# Mutating a minibinder against a dephospho-CoA kinase

The site on this dephospho-CoA kinase, from unclassified Candidatus Saccharibacteria, poses a problem of mixed chemistry. Its helices, strands and loops set aromatic and aliphatic side chains among amides and charges of both signs. A binder has to cover the nonpolar surface while leaving the polar groups with partners or access to water.

Target sequence: MTRYSNVKLLAFVGLPGSGMSTAANYLRTKHFPSVYFGGVILQAMNEARLEHTAENERTFREQFRQNKGTTGVVDVIIPQIYDLIEAGQHSIVLDGLYSWDEYKALKSEFPQSLTVVALTAPRITRHRRLAIRPSRPLTNAEASQRDWSEIEQLQKGGPIAIADYFLENTGSVEELYENVEQLLDTIKFRL

Starting 65-residue minibinder: VLVLGFINPNMFYVMVQRGDDSDHKFFDTFEEAKAYYEETKRDGDIDDNIRSFEIAERIWLRRQR

A model of the two together, with the target as the first chain:
């Protein structure tokens, strides 16, 4: 709402292996409040008694979009954002913004508060990260399939293309943290 | 990091985040989520996001009217 004009919403977007979770998780350790888009899906899976695996979450998210519409997750997220604002929070992390339709809904609701940051890395770098990660590593074929699915089924391309800032994530985790901190200073995203 | 979050006024979660991995447990009441959060904080070698707890508590208290 325009009466909450000091509110800043920060979203990280990107393809798998680009570092979205690393950036969002870093901000959680810095005590920034967040809304977790994945939590909406996990809760719905829990009601359906599905095991909480990354593959089930991704597949269920696709089904959720078909059943609840392309803004189904964000329709749950928007009230959470207002609850945080009414609880006195003014710098809120949006963890898990994916689709073009979700972006449009959030931009319509918060036209001057939303900053979208695209985390980028070459495809080979992203796929290598996914192949060597300790939890649920992916083969190149699986990573390629996931890229394709997220672009075609979840409409991830739009938010990445229209992002307000681009951060290349090809170095160390510490370099990513430093670049995130510089971005927070630039946009005045503070507790 | 240990986080207490909410989906709506009747659904809370406790997230245990270790690096890029996270586990979630869902609760129908704030009291259950608080109990699990405090148990996990006491028993685990994990830093907590105390602001997340305080925010969730504030939201829950507002909804009790």
């Amino acid at each position: 709402m325009t009466r909450y004009s000091n509110v800043k919403l920060l979203a990280f977007v990107g393809l798998p292996g680009s570092g979205m979770s690393t950036a969002a998780n870093y901000l959680r350790t810095k005590h920034f409040p967040s809304v977790y888009f994945g939590g909406v899906i996990l809760q719905a899976m829990n009601e359906a008694r599905l095991e909480h695996t990354a593959e089930n979450e991704r597949t269920f998210r696709e089904q959720f979009r078909q059943n609840k519409g392309t803004t189904g997750v964000v329709d749950v997220i928007i009230p959470q954002i207002y609850d945080l604002i009414e609880a006195g929070q003014h710098s809120i992390v949006l963890d898990g913004l994916y689709s073009w339709d979700e972006y449009k809904a959030l931009k319509s609701e918060f036209p001057q508060s939303l900053t979208v940051v695209a985390l980028t890395a070459p495809r080979i770098t992203r796929h290598r990260r996914l192949a060597i990660r300790p939890s649920r590593p992916l083969t190149n074929a699986e990573a390629s399939q996931r890229d394709w699915s997220e672009i075609e089924q979840l409409q991830k391309g739009g938010p990445i293309a229209i992002a307000d800032y681009f951060l290349e994530n090809t170095g160390s985790v510490e370099e990513l943290y430093e670049n995130v901190e510089q971005l927070l200073d630039t946009i005045k995203f503070r507790l | 990091v240990l986080v207490l979050g909410f989906i709506n006024p009747n659904m809370f979660y406790v997230m245990v985040q270790r690096g890029d991995d996270s586990d979630h447990k869902f609760f129908d009441t704030f009291e259950e989520a608080k109990a699990y959060y405090e148990e996990t904080k006491r028993d685990g070698d994990i830093d907590d996001n105390i602001r997340s707890f305080e925010i969730a508590e504030r939201i829950w208290l507002r909804r009790q009217r």

All structures and outcomes here are computed, so each change in binding is a prediction rather than a measurement. Every step mutates the current lead, the best design so far, and is compared with it.

## Step 1: N to E at position 49

Binder loop residue N49 hydrogen-bonds to the backbone of target R28 and rests against target H31. Consider E in its place, which is predicted to worsen binding greatly. The variant has no reliable docked position, so its contacts cannot be read. A longer side chain that cannot donate a hydrogen bond may suit this spot poorly. N49 stays.

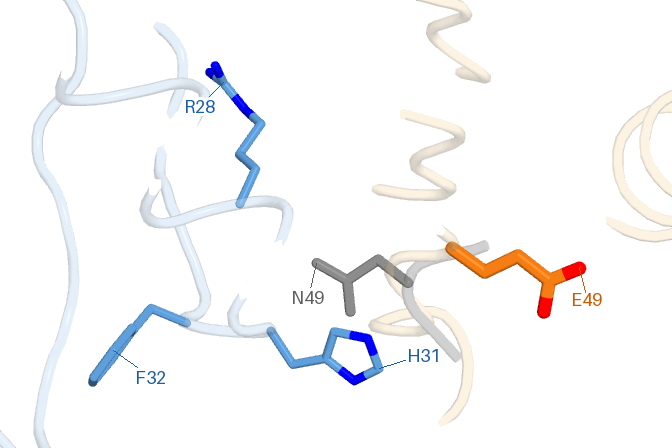
N49E, with the variant overlaid on the earlier pose, shows the old side chain in gray, the new one in orange and target R28, H31 and F32 in blue. Here and below, any dashes link polar atoms that lie close in one sampled model; some don't hold up in repeat predictions, and the text doesn't count them.

## Step 2: D to H at position 21

D21, in the binder's third strand, only grazes target S135. Put simply, the mutation to H leaves the binder predicted to stick about as before. H21 finds no lasting partner, which suggests a peripheral position. The current lead is unchanged.

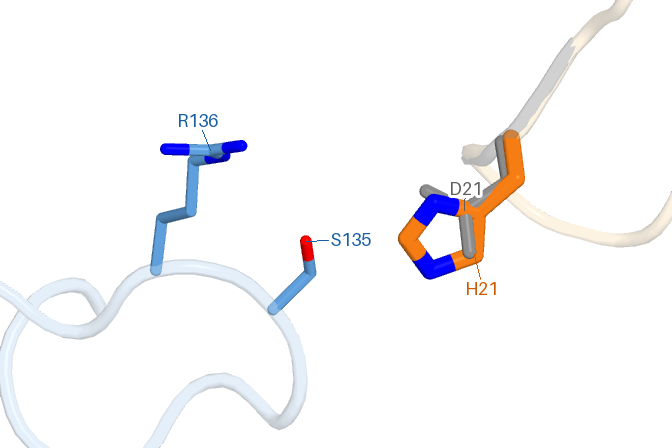
D21H is shown with target S135 and R136.

## Step 3: M to I at position 11

M11, in the binder's second strand, lies against target Q43. Following the mutation to I, the complex shows improved predicted binding. I11 keeps that contact, and binder I7 now meets Q43 too. Branched isoleucine favors strands and may provide a firmer surface than flexible methionine. This variant becomes the current lead.

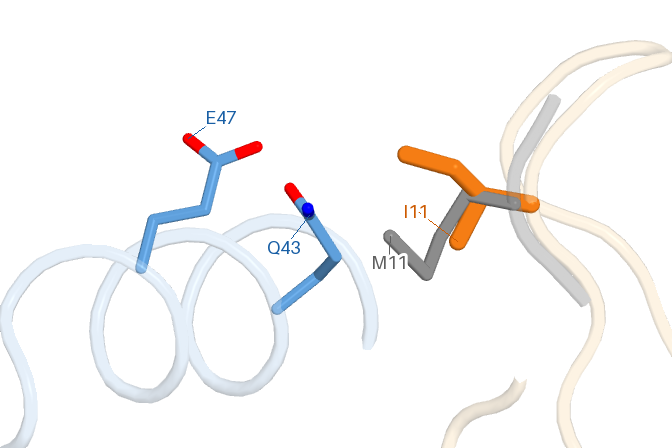
M11I is shown with target Q43 and E47.

## Step 4: R to Y at position 62

R62, in the binder's second helix, brushes target E86. Consider Y here, which tends to worsen binding in the model. Y62 holds no steady contact, although binder I59 gains one with target A87. Losing a positive charge near an acidic residue may explain the cost. R62 stays.

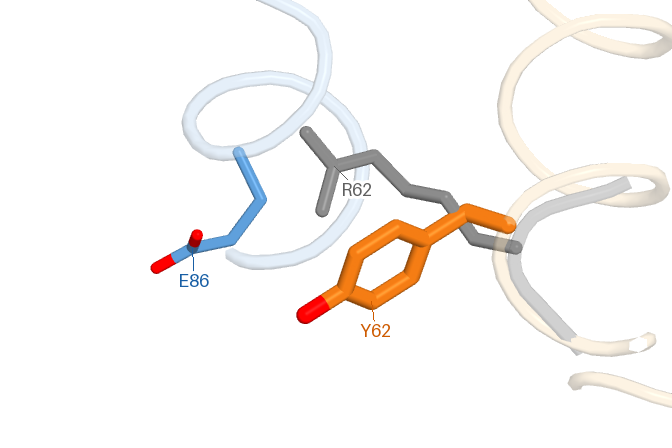
R62Y is shown with target E86.

## Step 5: I to M at position 55

I55, in the same binder helix, sits against target Q89. Put simply, M is expected to make the binder stick far less tightly. M55 reaches target L84 as well as Q89, but the binder shifts on the target. The longer side chain may disturb the seating of the helix. The mutation is dropped.

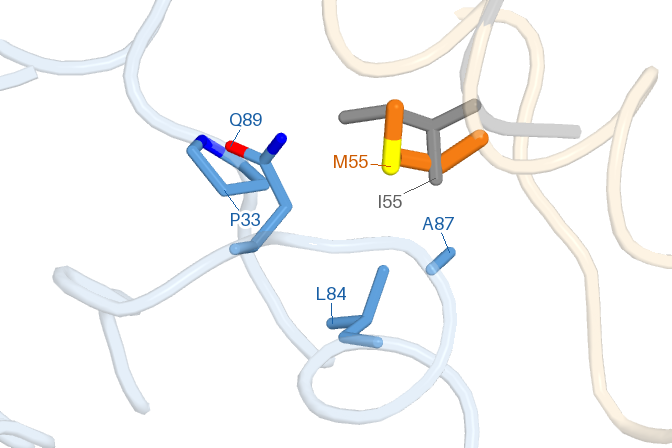
I55M is shown with target P33, L84, A87 and Q89.

## Step 6: H to L at position 24

H24, in the binder's third strand, contacts target Y36 and L42. Following the mutation to L, the complex shows better computed binding. L24 keeps both neighbors, and this largely nonpolar patch probably prefers hydrocarbon to a polar ring. Elsewhere, binder D21 and N49 gain hydrogen bonds to target S135 and the F32 backbone, while binder R51 loses its bond to the target H31 backbone. The variant becomes the current lead.

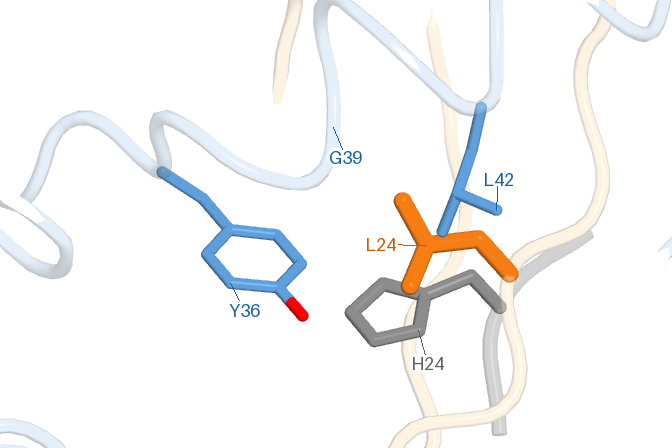
H24L is shown with target Y36, G39 and L42.

## Step 7: F to Q at position 6

F6, in the binder's first strand, covers target Q80, D83 and L84. Consider Q instead, which is predicted to leave binding about the same. The ring's contacts give way to a backbone hydrogen bond with target Q80, and binder R51 regains its bond to target H31. These gains may offset the lost packing. The current lead keeps F6.

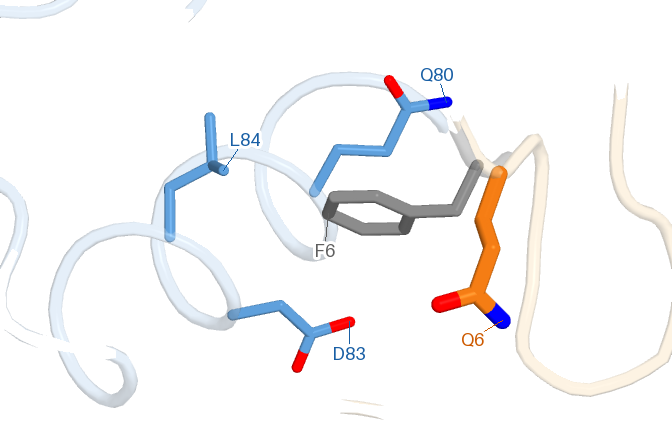
F6Q is shown with target Q80, D83 and L84.

## Step 8: V to Y at position 1

The binder's first residue, V1, touches target R28 and T29. Put simply, Y makes the modelled binder stick less tightly. Y1 retains both contacts and adds a hydrogen bond to the target R28 backbone, while binder N49 trades its bond to target F32 for one to H31. The contacts do not explain the decline. V1 stays.

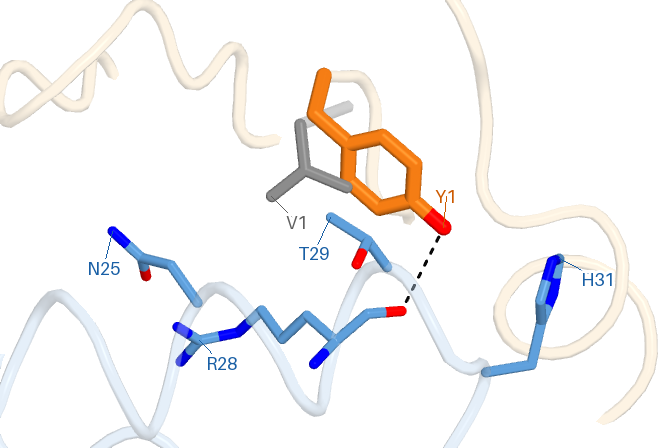
V1Y is shown with target N25, R28, T29 and H31.

## Step 9: M to E at position 15 and R to K at position 63

Binder M15, in the second strand, lies against target R28 and Y36, while binder R63 has no steady partner in the current lead. Following both mutations, the complex shows severely impaired predicted binding. E15 forms a salt bridge with target R28 but loses methionine's packing, and K63 remains unengaged. Placing a carboxylate against a nonpolar patch may be costly, though neither mutation is tested alone. Both are dropped.

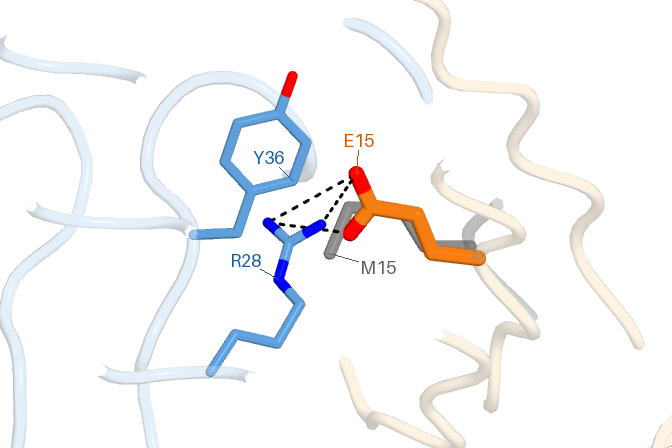
M15E is shown with target R28 and Y36.

## Step 10: Q to M at position 17 and F to Y at position 26

Binder Q17 touches target N25, and binder F26 contacts target L42, Q43 and N46. Consider M and Y together, which tend to leave computed binding roughly unchanged. M17 extends to target R28 and Y36, and Y26 adds hydrogen bonds to the backbone of target G39 and Q43. However, binder M15 loses target R28 and binder L24 loses target L42, so gains and losses may cancel. Neither mutation is kept.

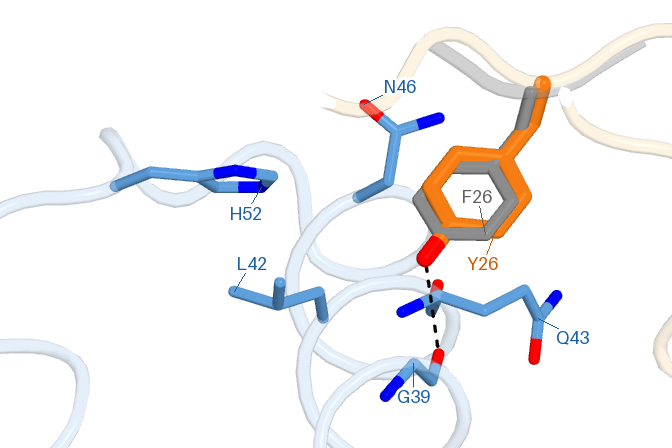
F26Y is shown with target G39, L42, Q43, N46 and H52.

## Step 11: V to I at position 1

Binder V1 still rests against target R28 and T29. Put simply, I is predicted to loosen the binder's hold. I1 touches the same residues, so the contacts offer no explanation. The current lead retains valine.

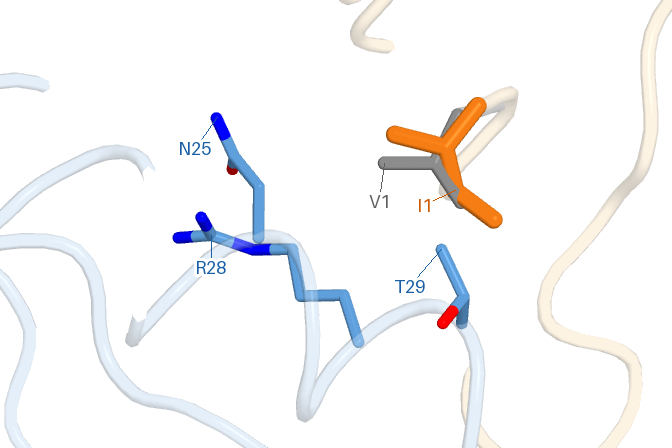
V1I is shown with target N25, R28 and T29.

## Step 12: S to R at position 22 and R to H at position 51

Binder S22, in the third strand, skims target Y36. Binder R51, in the second helix, contacts target H31 and L191 and hydrogen-bonds to target Q89. Following both mutations, the complex shows improved predicted binding.

R22 lies along target Y36, hydrogen-bonds to target N25 and forms a salt bridge with target D95, though it also approaches the like charge of target R28. H51 gives up target L191, keeps H31 and Q89, and adds a hydrogen bond to the H31 backbone. The new polar pairings plausibly outweigh the repulsion, but the credit cannot be divided between the mutations. Both enter the current lead.

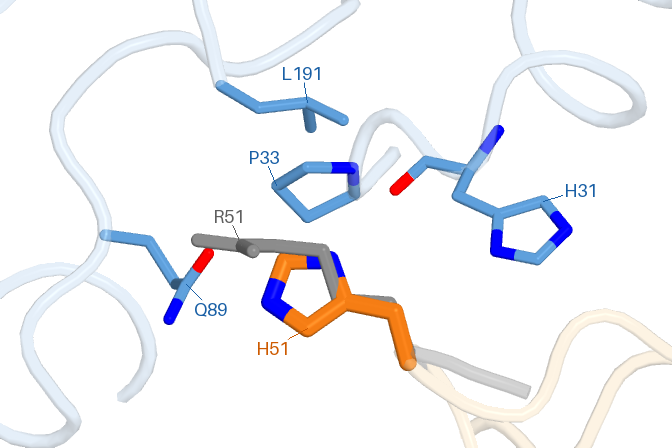
R51H is shown with target H31, P33, Q89 and L191.

## Step 13: V to M at position 1

Binder V1 now touches only target T29. Consider M here, which is expected to leave binding about where it is. M1 keeps that contact. Since Y and I are unfavorable on the earlier lead, extra size seems to buy nothing, though flexibility may make it tolerable. V1 stays.

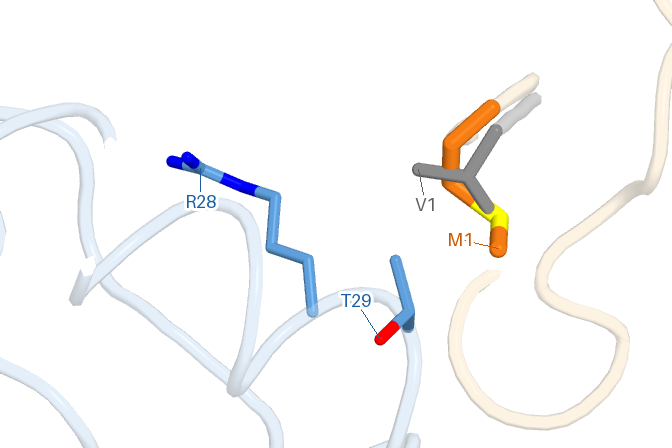
V1M is shown with target R28 and T29.

## Step 14: R to H at position 63

Binder R63 pairs with target D83 in the starting design but has no steady contact in the current lead. Put simply, H leaves the predicted hold much as before. H63 only just reaches D83, suggesting that this position now contributes little. The mutation is not kept.

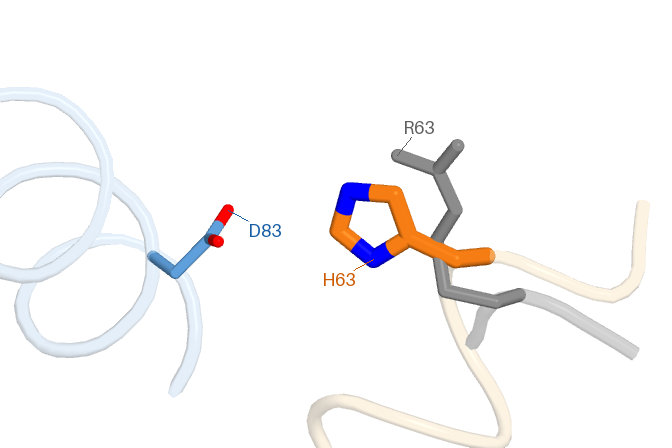
R63H is shown with target D83.

## Step 15: D to L at position 47

Binder loop residue D47 has no lasting contact with the target. Following the mutation to L, the complex shows much poorer predicted binding. L47 grazes target H31, binder V1 moves from target T29 to N25, and binder Q17 loses its packing and backbone hydrogen bond with target N25, though it bonds to that residue in another way. The aspartate may help shape the loop, an indirect role that the contacts cannot confirm. D47 stays.

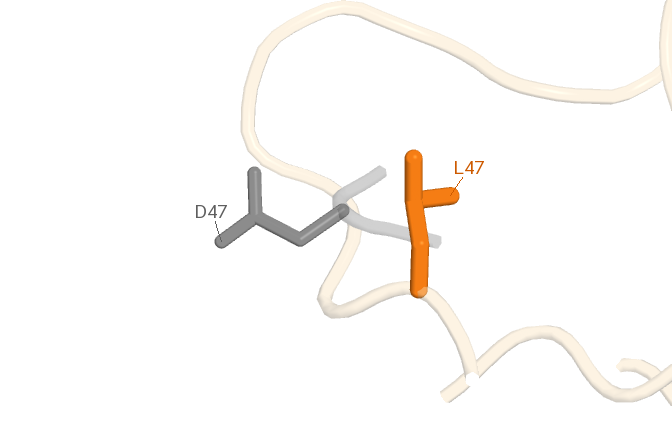
D47L is shown with no target residue near enough to draw.

## Step 16: D to L at position 48

Binder D48 makes only glancing contact with target H31. Consider L here, which is predicted to worsen binding sharply. L48 meets target R28 and binder I46 reaches target T29, but binder V1 leaves T29 and binder Q17 loses its contacts with target N25. A hydrophobic side chain may rearrange this polar loop, and it removes a negative charge near target R28. The mutation is dropped.

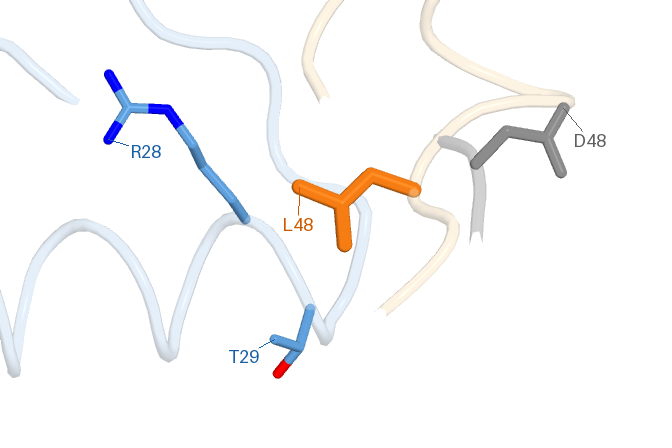
D48L is shown with target R28 and T29.

## The resulting design

The best design is the lead from step 12, carrying M11I, S22R, H24L and R51H. Its interface is modelled with confidence, and it is predicted to bind far better than the start.

Final sequence: VLVLGFINPNIFYVMVQRGDDRDLKFFDTFEEAKAYYEETKRDGDIDDNIHSFEIAERIWLRRQR

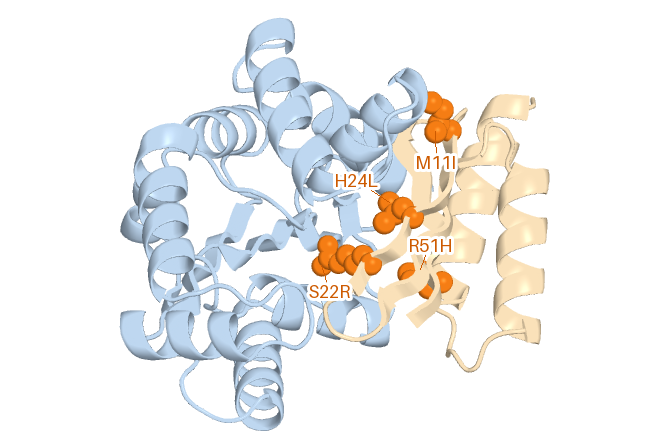
The final complex shows the target in pale blue and the binder in pale orange, with side chains that differ from the start as orange spheres.

## What this target wants from a binder

The predictions favor nonpolar strand residues over target Y36, L42 and Q43, with isoleucine at binder position 11 and leucine at 24. Binder I7, M15 and F26 complete that surface. Binder F6 covers target Q80, D83 and L84, although glutamine does about as well.

At the polar margins, the predictions favor binder R22 and H51 as a pair, the first reaching target N25 and D95 and the second target H31 and Q89. In the binder's helix, they prefer isoleucine to methionine at 55 and arginine to tyrosine at 62, near target E86. Binder position 63 tolerates histidine, as does 21.

The predictions favor keeping the binder's short, polar loop residues D47, D48 and N49, even though the aspartates make little direct contact. They argue against leucine at 47 or 48, glutamate at 49, tyrosine or isoleucine at 1, and E15 combined with K63. At this site, an added contact or salt bridge does not by itself mean better predicted binding.